Client: The target is a DUF2807 domain-containing protein from Flavobacteriaceae.

Target sequence: MKSFKLLICSLLISTMAHAQWWGSKGIKGNGKMTTETRTTSDYDGVRCAGSMDFILVAGDEGKITLEGEENLLKYIVTEIKNDQLVVKIEKGVNIKPSWGKTIKITIPFEDIENVSLAGSGDLWNKDIIRSDKLDVSLAGSGDIVLDIESQDVKGSIAGSGDLRLKGSTNDLEASVAGSGDFHGFDLDANNTVVSVAGSGDAKVVSKVSLKARVSGSGDIEYRGNPSKEDTKVSGSGSISN

Starting minibinder: DDDEKIKRIVKFMNGEEEELPIEDIEDINELVKLKILLYKYLQKNSDLSLEEIEKKVDKVFDYLLEKFLEKNN

Modelled complex:
């Protein structure tokens, strides 16, 4: 009987928190581009957050290259936590690069099993990632594009961003929660489990078995003519071949 | 455990709980799973239309994601 009042209060608190953060002023870039290197230990994966461009290249781990406006680079944190390279913006700081200028962070890899991006930035690789397992996660409005070869691939989106995976795998698990899109027509896969919750879309390949679920208005499109198909839609969305 | 987190989220949505289980969520993959489970739970256990479920679930999970990112970033 008390739930109506508390629900209304909870919604108001959430709105106030958003409005407060929305009004913060950012640190504007000074237009002076520089290149900086930072040294870390090895890592088994990368966790990237912010509005920057993150570029994965094959190479010896631990030498991170930052390119950007000199007064903004000091707010970029690079650290190792739980065998993961963490690259993020300093807590409480909002950076505003000058028009036409970006912050680019080049991250070498040898053996990584995890790639995550949070925020509005973009992440891509220039060299194929080869692994037994690869977990790729996207939260927010940014985009990930990866060329990969792995036995087990998991791709997850929470938000409005786009995740594109290319190459080959045996097992694919793809999940979209929100309005973002999973683009996997260039990722060969034998067995695919794919789920969309919300209005986003997923495009996948499955050559042997497919399990597909839509909850909401989003769509799943699949290719590969799998001999085993298990599809269910709850809502106005669709699953099609 | 997943059922417990879903029930806490529903209680938060109904104003019966003041805090979401943010500390108990380990990664983005778990957030996605919980969002799908919440859709299913509300379809089975509420009078809400699918359109209403989609709107409410998206709203609470946009907030969850924001708070998760603040904690883990």
């Amino acid at each position: 009987m008390k739930s109506f009042k508390l629900l209304i209060c909870s919604l108001l608190i959430s709105t106030m928190a958003h409005a407060q953060w929305w009004g913060s002023k950012g640190i504007k870039g000074n237009g002076k581009m520089t290149t900086e290197t930072r040294t870390t230990s090895d890592y088994d994966g990368v966790r990237c957050a912010g509005s920057m461009d993150f570029i994965l290249v094959a190479g010896d781990e631990g030498k991170i290259t930052l390119e950007g406006e000199e007064n903004l680079l000091k707010y970029i944190v690079t650290e190792i936590k739980n065998d993961q390279l963490v690259v993020k913006i300093e807590k409480g700081v909002n950076i505003k690069p000058s028009w036409g200028k970006t912050i680019k962070i080049t991250i070498p890899f040898e053996d990584i099993e995890n790639v995550s991006l949070a925020g509005s930035g973009d992440l891509w690789n220039k060299d194929i990632i080869r692994s037994d397992k690869l977990d790729v996660s996207l939260a927010g409005s940014g985009d990930i594009v990866l060329d990969i070869e792995s036995q087990d691939v998991k791709g997850s989106i929470a938000g409005s961003g786009d995740l594109r995976l290319k190459g080959s795998t045996n097992d694919l698990e793809a999940s979209v929660a929100g309005s973002g899109d999973f683009h996997g027509f260039d990722l060969d896969a034998n067995n695919t489990v794919v789920s969309v919750a919300g209005s986003g879309d997923a495009k996948v390949v499955s050559k042997v078995s497919l399990k597909a679920r839509v909850s909401g208005s989003g769509d799943i499109e699949y290719r590969g003519n799998p001999s085993k198909e298990d599809t269910k839609v709850s809502g106005s969305g669709s699953i099609s071949n | 455990d997943d059922d417990e987190k879903i029930k806490r989220i529903v209680k938060f949505m109904n104003g019966e709980e003041e805090e979401l289980p943010i500390e108990d969520i380990e990664d983005i993959n778990e957030l996605v799973k919980l969002k799908i489970l919440l859709y299913k739970y509300l379809q089975k256990n509420s009078d809400l239309s699918l359109e209403e479920i989609e709107k409410k679930v998206d709203k609470v999970f946009d907030y969850l994601l924001e708070k998760f990112l603040e904690k883990n970033n």

Consultant: All structures and binding outcomes here are computed predictions, not measurements.

Client: The first mutant is Ile28→Val, in the binder's second helix, where isoleucine rests against target Ser137 and Ala139. What happens?

Consultant: The swap is computed to be favorable, so this becomes the parent sequence. Valine keeps those contacts and adds target Ser116 and Ala118 as the binder shifts. A shorter branched side chain probably sits more easily on these small residues.

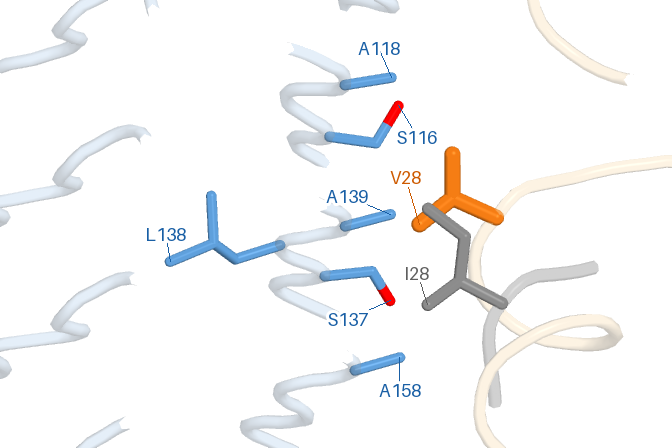
Ile28→Val near target Ser116, Ala118, Ser137 and Ala139, with the old side chain gray, the new one orange and target residues blue. The close-ups each come from a single predicted structure, whose polar contacts are dashed; only those that persist from model to model count as bonds in the text.

Client: What about Leu31→Ser? That binder leucine only grazes target Ala139.

Consultant: The predicted effect is strongly negative, and no reliable bound arrangement emerges. So faint a contact doesn't explain this; leucine may support the binder's own fold.

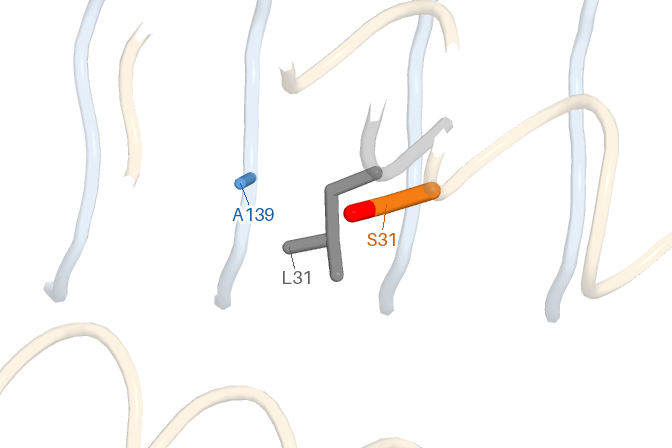
Leu31→Ser beside target Ala139.

Client: Next are Leu50→Phe and Leu69→Ile, in the third helix. Leu50 lies against target Gly216 and Ser234, and Leu69 against Ala118.

Consultant: The pair is predicted to be about neutral, and the parent sequence stands. Phe50 meets target Gly235 instead, while Ile69 only skims Ala118 and its neighbors. Both positions stay hydrophobic, and gains and losses elsewhere may cancel.

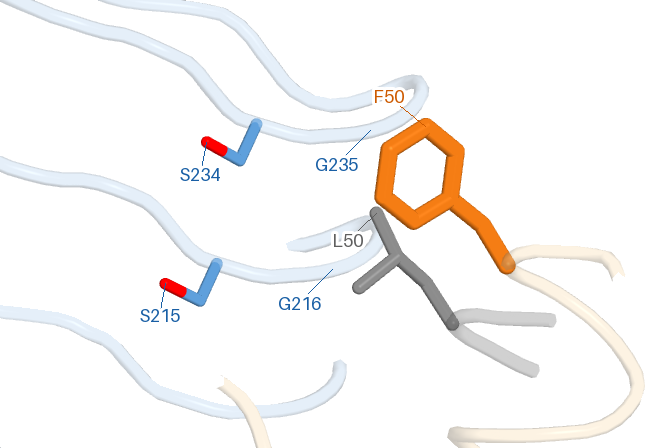
Leu50→Phe with target Gly216, Ser234 and Gly235.

Client: And Leu50→Met, Glu54→Asp and Glu70→Asn together? Besides Leu50's contacts, Glu54 touches target Gly198 and hydrogen-bonds to Ser199, while Glu70 brushes Gln20 and Lys91.

Consultant: Predicted binding is essentially unchanged, so none is kept. Met50 lies on target Ser234 and Gly235, and Asn70 has no lasting contact. The shorter Asp54 keeps its charge but loses the bonds to Ser199, which appear dispensable in this combination.

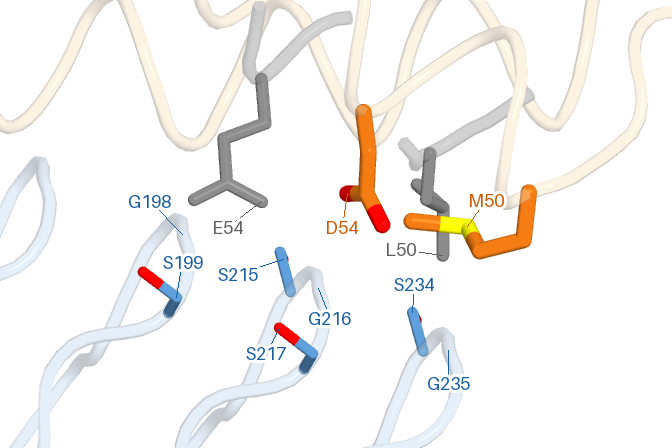
Leu50→Met and Glu54→Asp near target Gly198, Ser199, Gly216, Ser234 and Gly235.

Client: How about Lys35→Met with Leu69→Arg? Lys35 lies across target Ala158 and Ala177, hydrogen-bonding to the latter's backbone, and Leu69 covers Ala118.

Consultant: This mutant is predicted to destabilize the complex severely, leaving the binder's placement uncertain. Methionine cannot donate lysine's hydrogen bond, and arginine brings charge to a nonpolar contact. Either could be responsible.

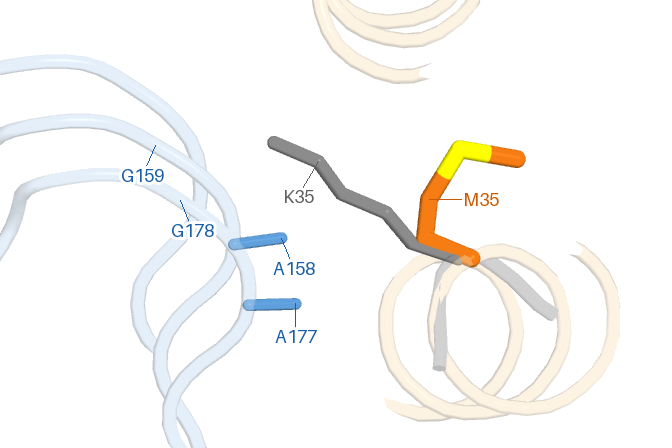
Lys35→Met near target Ala158 and Ala177, with the mutant overlaid on the parent's bound position.

Client: Another mutant pairs Lys35→Arg, at that same site, with Lys55→Ile, where the binder's lysine has no regular target partner.

Consultant: It is predicted to stabilize the complex greatly, and both swaps enter the parent sequence. Arg35 still spans target Ala158 and Ala177, though without the backbone bond, and Ile55 stays clear of the target. The binder shifts, bringing its Val28 to target Leu138, Ile36 to Ala197 and Tyr39 to Gly216. Arginine's long, flat-ended side chain may suit this shallow surface, but the swaps' shares cannot be separated.

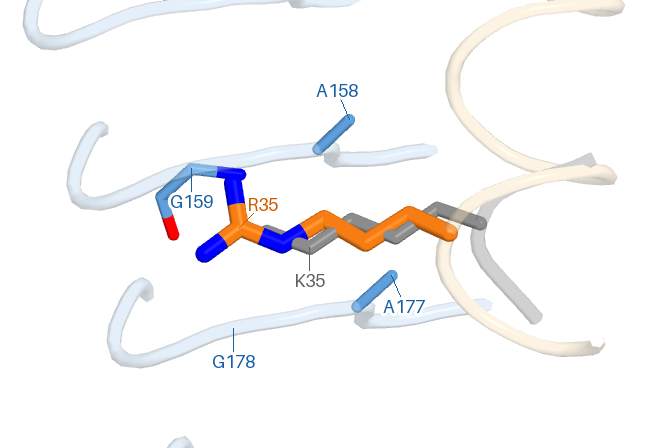
Lys35→Arg with target Ala158, Gly159, Ala177 and Gly178.

Client: What does Arg35→Gln do to that contact with target Ala158 and Ala177?

Consultant: The swap is computed to be highly unfavorable. Glutamine reaches Ala177 but not Ala158, and binder Gln43 loses its hydrogen bonds to target Ser234 as the binder moves. Arginine's length, its charge or both seem to matter.

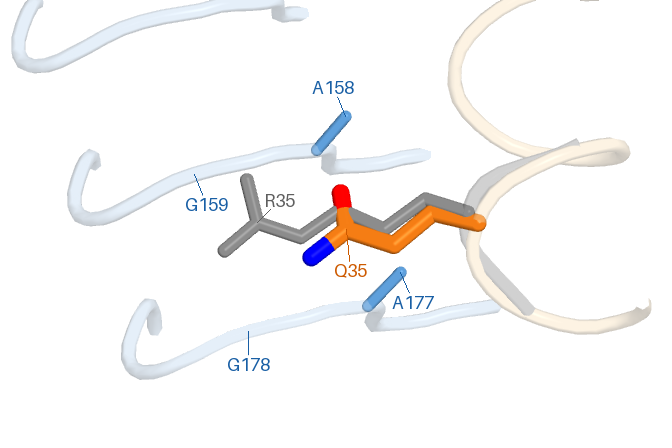
Arg35→Gln beside target Ala158 and Ala177.

Client: Consider Phe12→Tyr and Lys59→Phe, in the first and third helices. Neither original residue consistently contacts the target.

Consultant: Their predicted effect is sharply negative. The replacements make no consistent contact either, so the interface offers no explanation. The binder's internal packing might be disturbed.

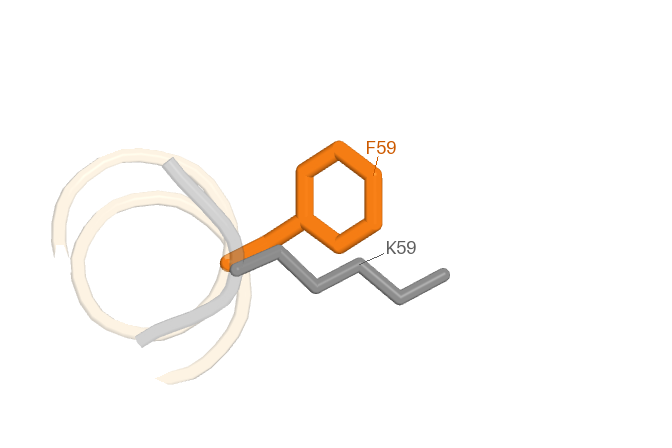
Lys59→Phe, with no target residue near enough to show.

Client: And Leu50→Phe alone? In the current parent sequence, this leucine sits against target Gly216 and Gly235.

Consultant: That is computed to be unfavorable. The ring adds target Ser234, but binder Ile36, Tyr39 and Lys40 lose contact with target Ala197, Gly216 and Ser215, respectively. Its bulk may nudge the second helix away. The earlier neutral result came with a different parent and a companion swap, so context seems to count.

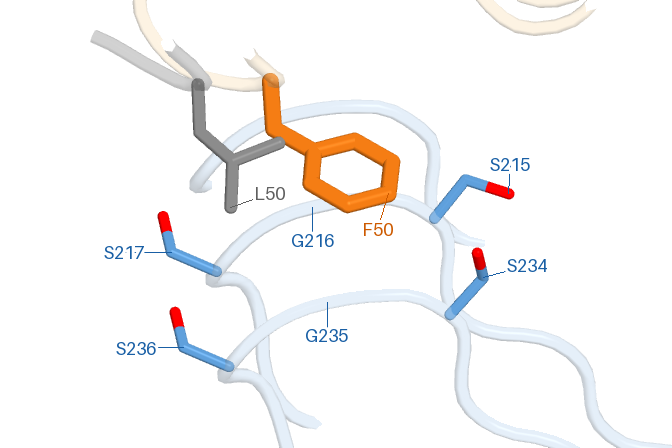
Leu50→Phe near target Ser215, Gly216, Ser234 and Gly235.

Client: What about Arg35→Glu, reversing the charge over target Ala158 and Ala177?

Consultant: Glutamate is predicted to destabilize the complex markedly. It retains only Ala177, with the same losses elsewhere as glutamine. Since the uncharged amide also fares badly, losing arginine's reach or positive charge is a likelier cause than gaining an acid.

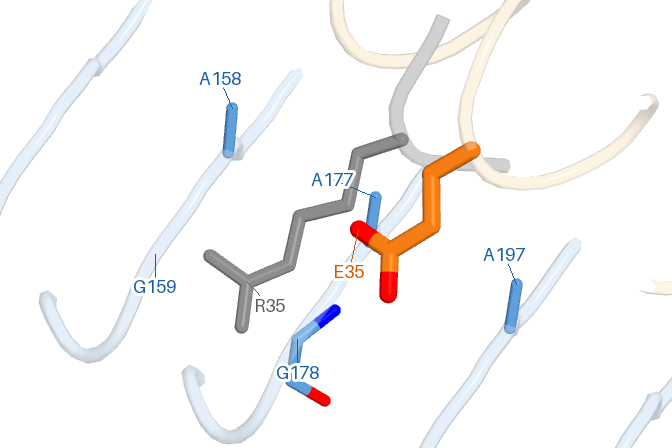
Arg35→Glu with target Ala158, Ala177 and Ala197.

Client: Binder Asn29, in the second helix, hydrogen-bonds to target Asp135. How does Asn29→Gln compare?

Consultant: The predicted effect is negligible, and asparagine stays. Glutamine bonds to both Asp135 and Ser137 of the target. Perhaps the extra bond merely replaces one with water, or pays for restraining a longer side chain.

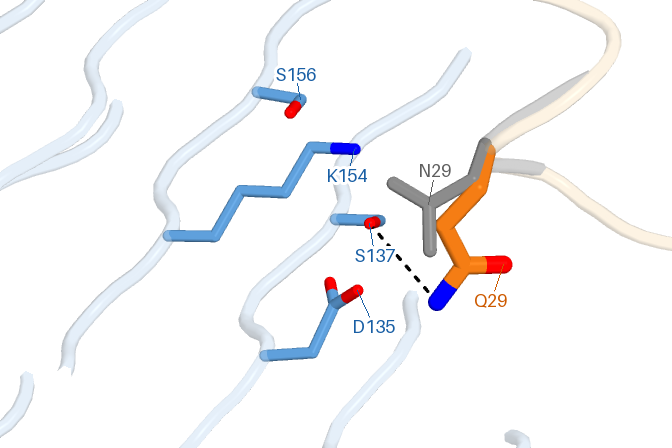
Asn29→Gln near target Asp135, Ser137, Lys154 and Ser156.

Client: Take Tyr39→Val, Gln43→Tyr and Leu69→Tyr. Tyr39 covers target Ala197, Gly198, Ser215 and Gly216, Gln43 hydrogen-bonds to Ser234, and Leu69 touches Ala118.

Consultant: The combination is computed to be very unfavorable, with no dependable binding geometry. Valine probably cannot cover the flat patch beneath Tyr39, and the new rings may crowd their sites, but no swap can be singled out.

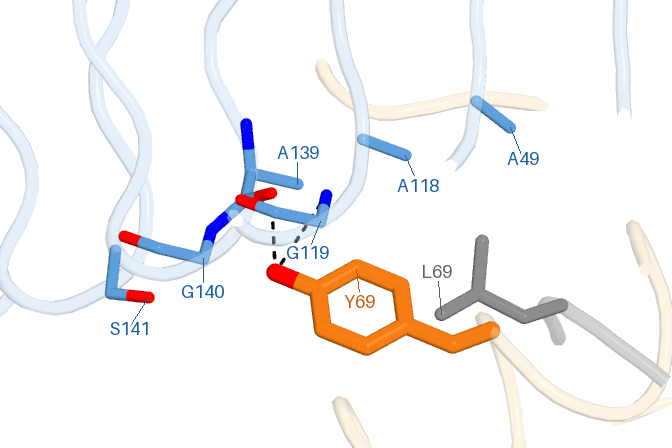
Leu69→Tyr near target Ala49, Ala118, Gly119 and Ala139.

Client: Then there is Phe12→Ile with Gln43→Ala and Leu50→Asp. Phe12 is off the interface, Gln43 bonds to target Ser234, and Leu50 meets Gly216 and Gly235.

Consultant: Here the predicted effect is heavily negative. Ile12 remains off the interface, Ala43 loses its target contact, and Asp50 keeps only Gly235. Stripping away contact surface while putting a charge beside glycines is a plausible cause, though the swap at 12 could also affect folding.

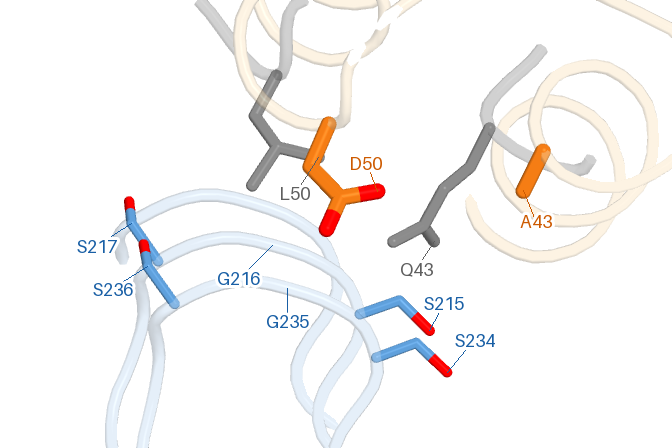
Leu50→Asp and Gln43→Ala near target Ser215, Gly216, Ser234 and Gly235.

Client: What of Gln43→Met alone? Glutamine bonds to both the backbone and the side chain of target Ser234.

Consultant: Methionine is predicted to stabilize the complex and joins the parent sequence. It gives up those hydrogen bonds and lies against target Ser215 and Ser234. A flexible nonpolar chain covering these small residues seems worth more than exposed polar bonds.

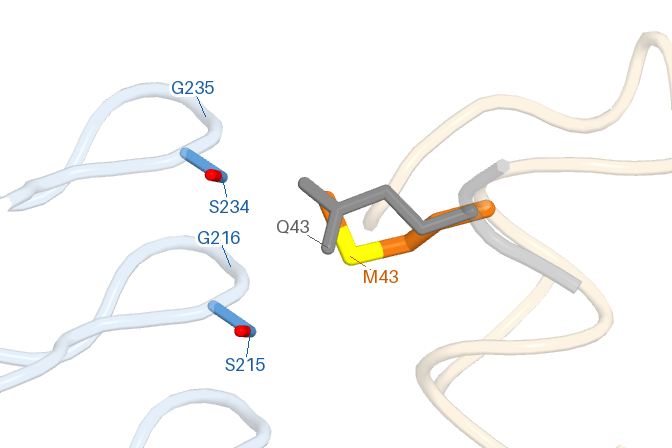
Gln43→Met with target Ser215, Gly216, Ser234 and Gly235.

Client: How do Ile36→Ala, Glu70→Gln and Asn72→Asp fare? Ile36 contacts target Ala177 and Ala197. Near the binder's C-terminus, Glu70 brushes target Lys91, and Asn72 brushes Lys88.

Consultant: The predicted effect is positive, and all three are carried forward. Ala36 only grazes the target alanines, Gln70 hydrogen-bonds to the backbone of target Gly92, and Asp72 forms a salt bridge with Lys91. These links may anchor the binder's end while alanine lets the helix resettle, but their individual contributions are unknown.

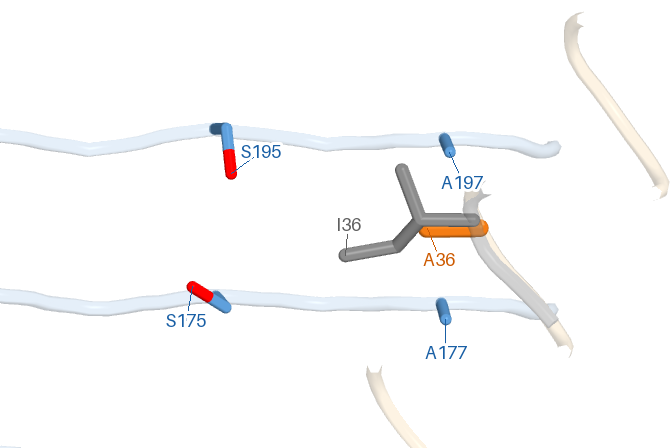
Ile36→Ala near target Ser175, Ala177 and Ala197.

Client: And Glu54→Phe? The glutamate touches target Gly198 and bonds to Ser199's backbone and side chain.

Consultant: It is computed to be strongly unfavorable. The ring lies on target Gly198, Gly216 and Ser217 without hydrogen bonding, while binder Tyr39 and Met43 lose Gly216. Aspartate was tolerated in combination without the Ser199 bonds, so bulk or lost charge probably matters more than those bonds alone.

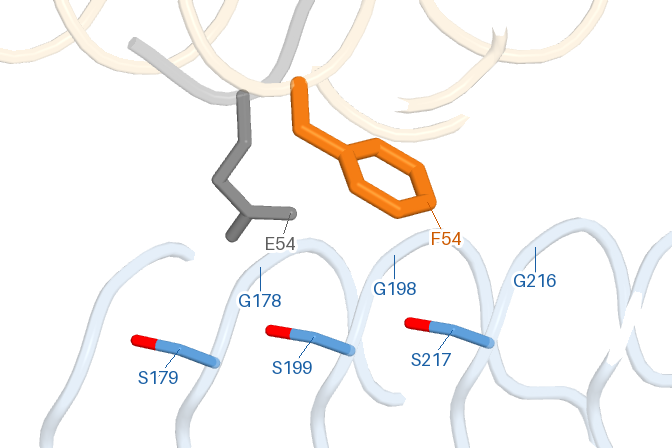
Glu54→Phe with target Gly198, Ser199, Gly216 and Ser217.

Client: What about Glu54→Ser with Leu65→Asn? Glu54 has those same partners, and Leu65, in the third helix, rests on target Ala139.

Consultant: The pair is predicted to destabilize the complex substantially, and no clear bound structure results. Serine removes the acid, while asparagine makes a hydrophobic contact polar and may weaken the helix. Either or both could be the cause.

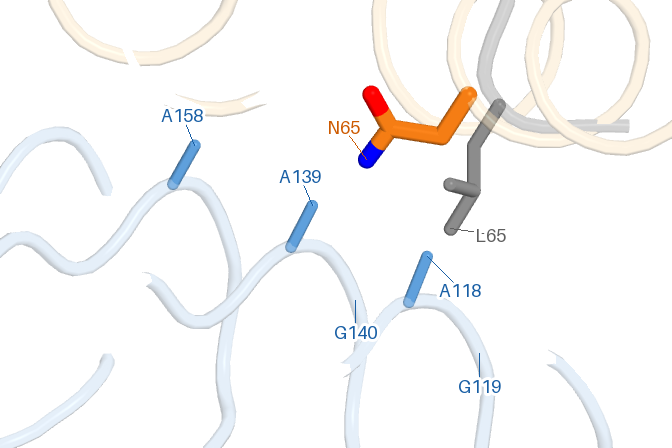
Leu65→Asn near target Ala118, Ala139 and Ala158.

Client: And Asp72→Leu, where the binder's aspartate pairs with target Lys91?

Consultant: The predicted effect is decidedly negative. The binder adopts a different placement, with leucine only skimming target Lys88 and Ala118. Leucine cannot form the salt bridge, which probably helps position this end.

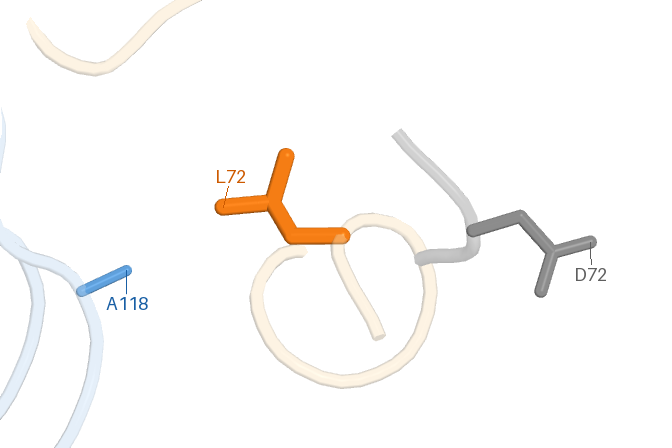
Asp72→Leu near target Ala118, with the parent overlaid on the mutant's bound position.

Client: Which design comes out best overall?

Consultant: The parent sequence carrying Ile28→Val, Lys35→Arg, Ile36→Ala, Gln43→Met, Lys55→Ile, Glu70→Gln and Asn72→Asp. Its predicted binding is far better than the starting design's, and its interface is modelled with confidence.

Its sequence is: DDDEKIKRIVKFMNGEEEELPIEDIEDVNELVKLRALLYKYLMKNSDLSLEEIEIKVDKVFDYLLEKFLQKDN

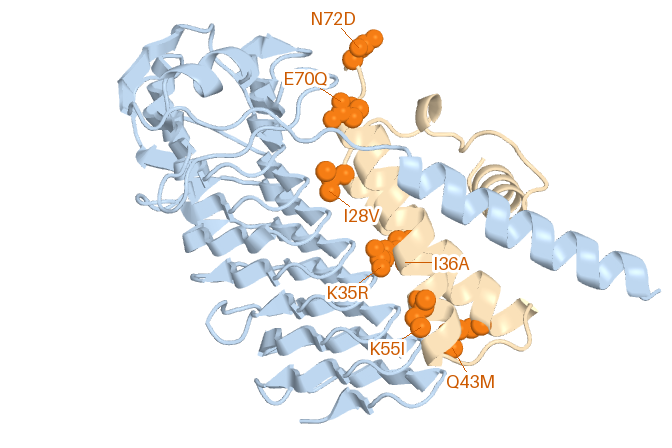
The whole final complex, with the target pale blue, the binder pale orange and side chains that differ from the start as orange spheres.

Client: So what does this target want from a binder?

Consultant: The predictions favor two helices covering its strands and loops rich in alanine, serine and glycine. On the second helix, they favor compact Val28 over target Ser137 and Ala139, long, positive Arg35 across Ala158 and Ala177, and flexible, nonpolar Met43 by Ser215 and Ser234. Binder Val32 and Tyr39 supply further cover, though neither is varied alone, and either amide serves at 29, facing target Asp135.

On the third helix and tail, the favored pattern is leucine at 50, an acid at 54 near target Ser199, hydrophobic residues at 65 and 69 over Ala139 and Ala118, and an acid at 72 for Lys91. The evidence for 65 and 69 comes only from combined swaps, as does that for Ala36, Ile55 and Gln70.

The predictions argue against glutamine or glutamate at 35, phenylalanine at 50 or 54, serine at 31 and leucine at 72. They also suggest caution with residues that hardly meet the target, and show that an extra hydrogen bond need not improve computed binding.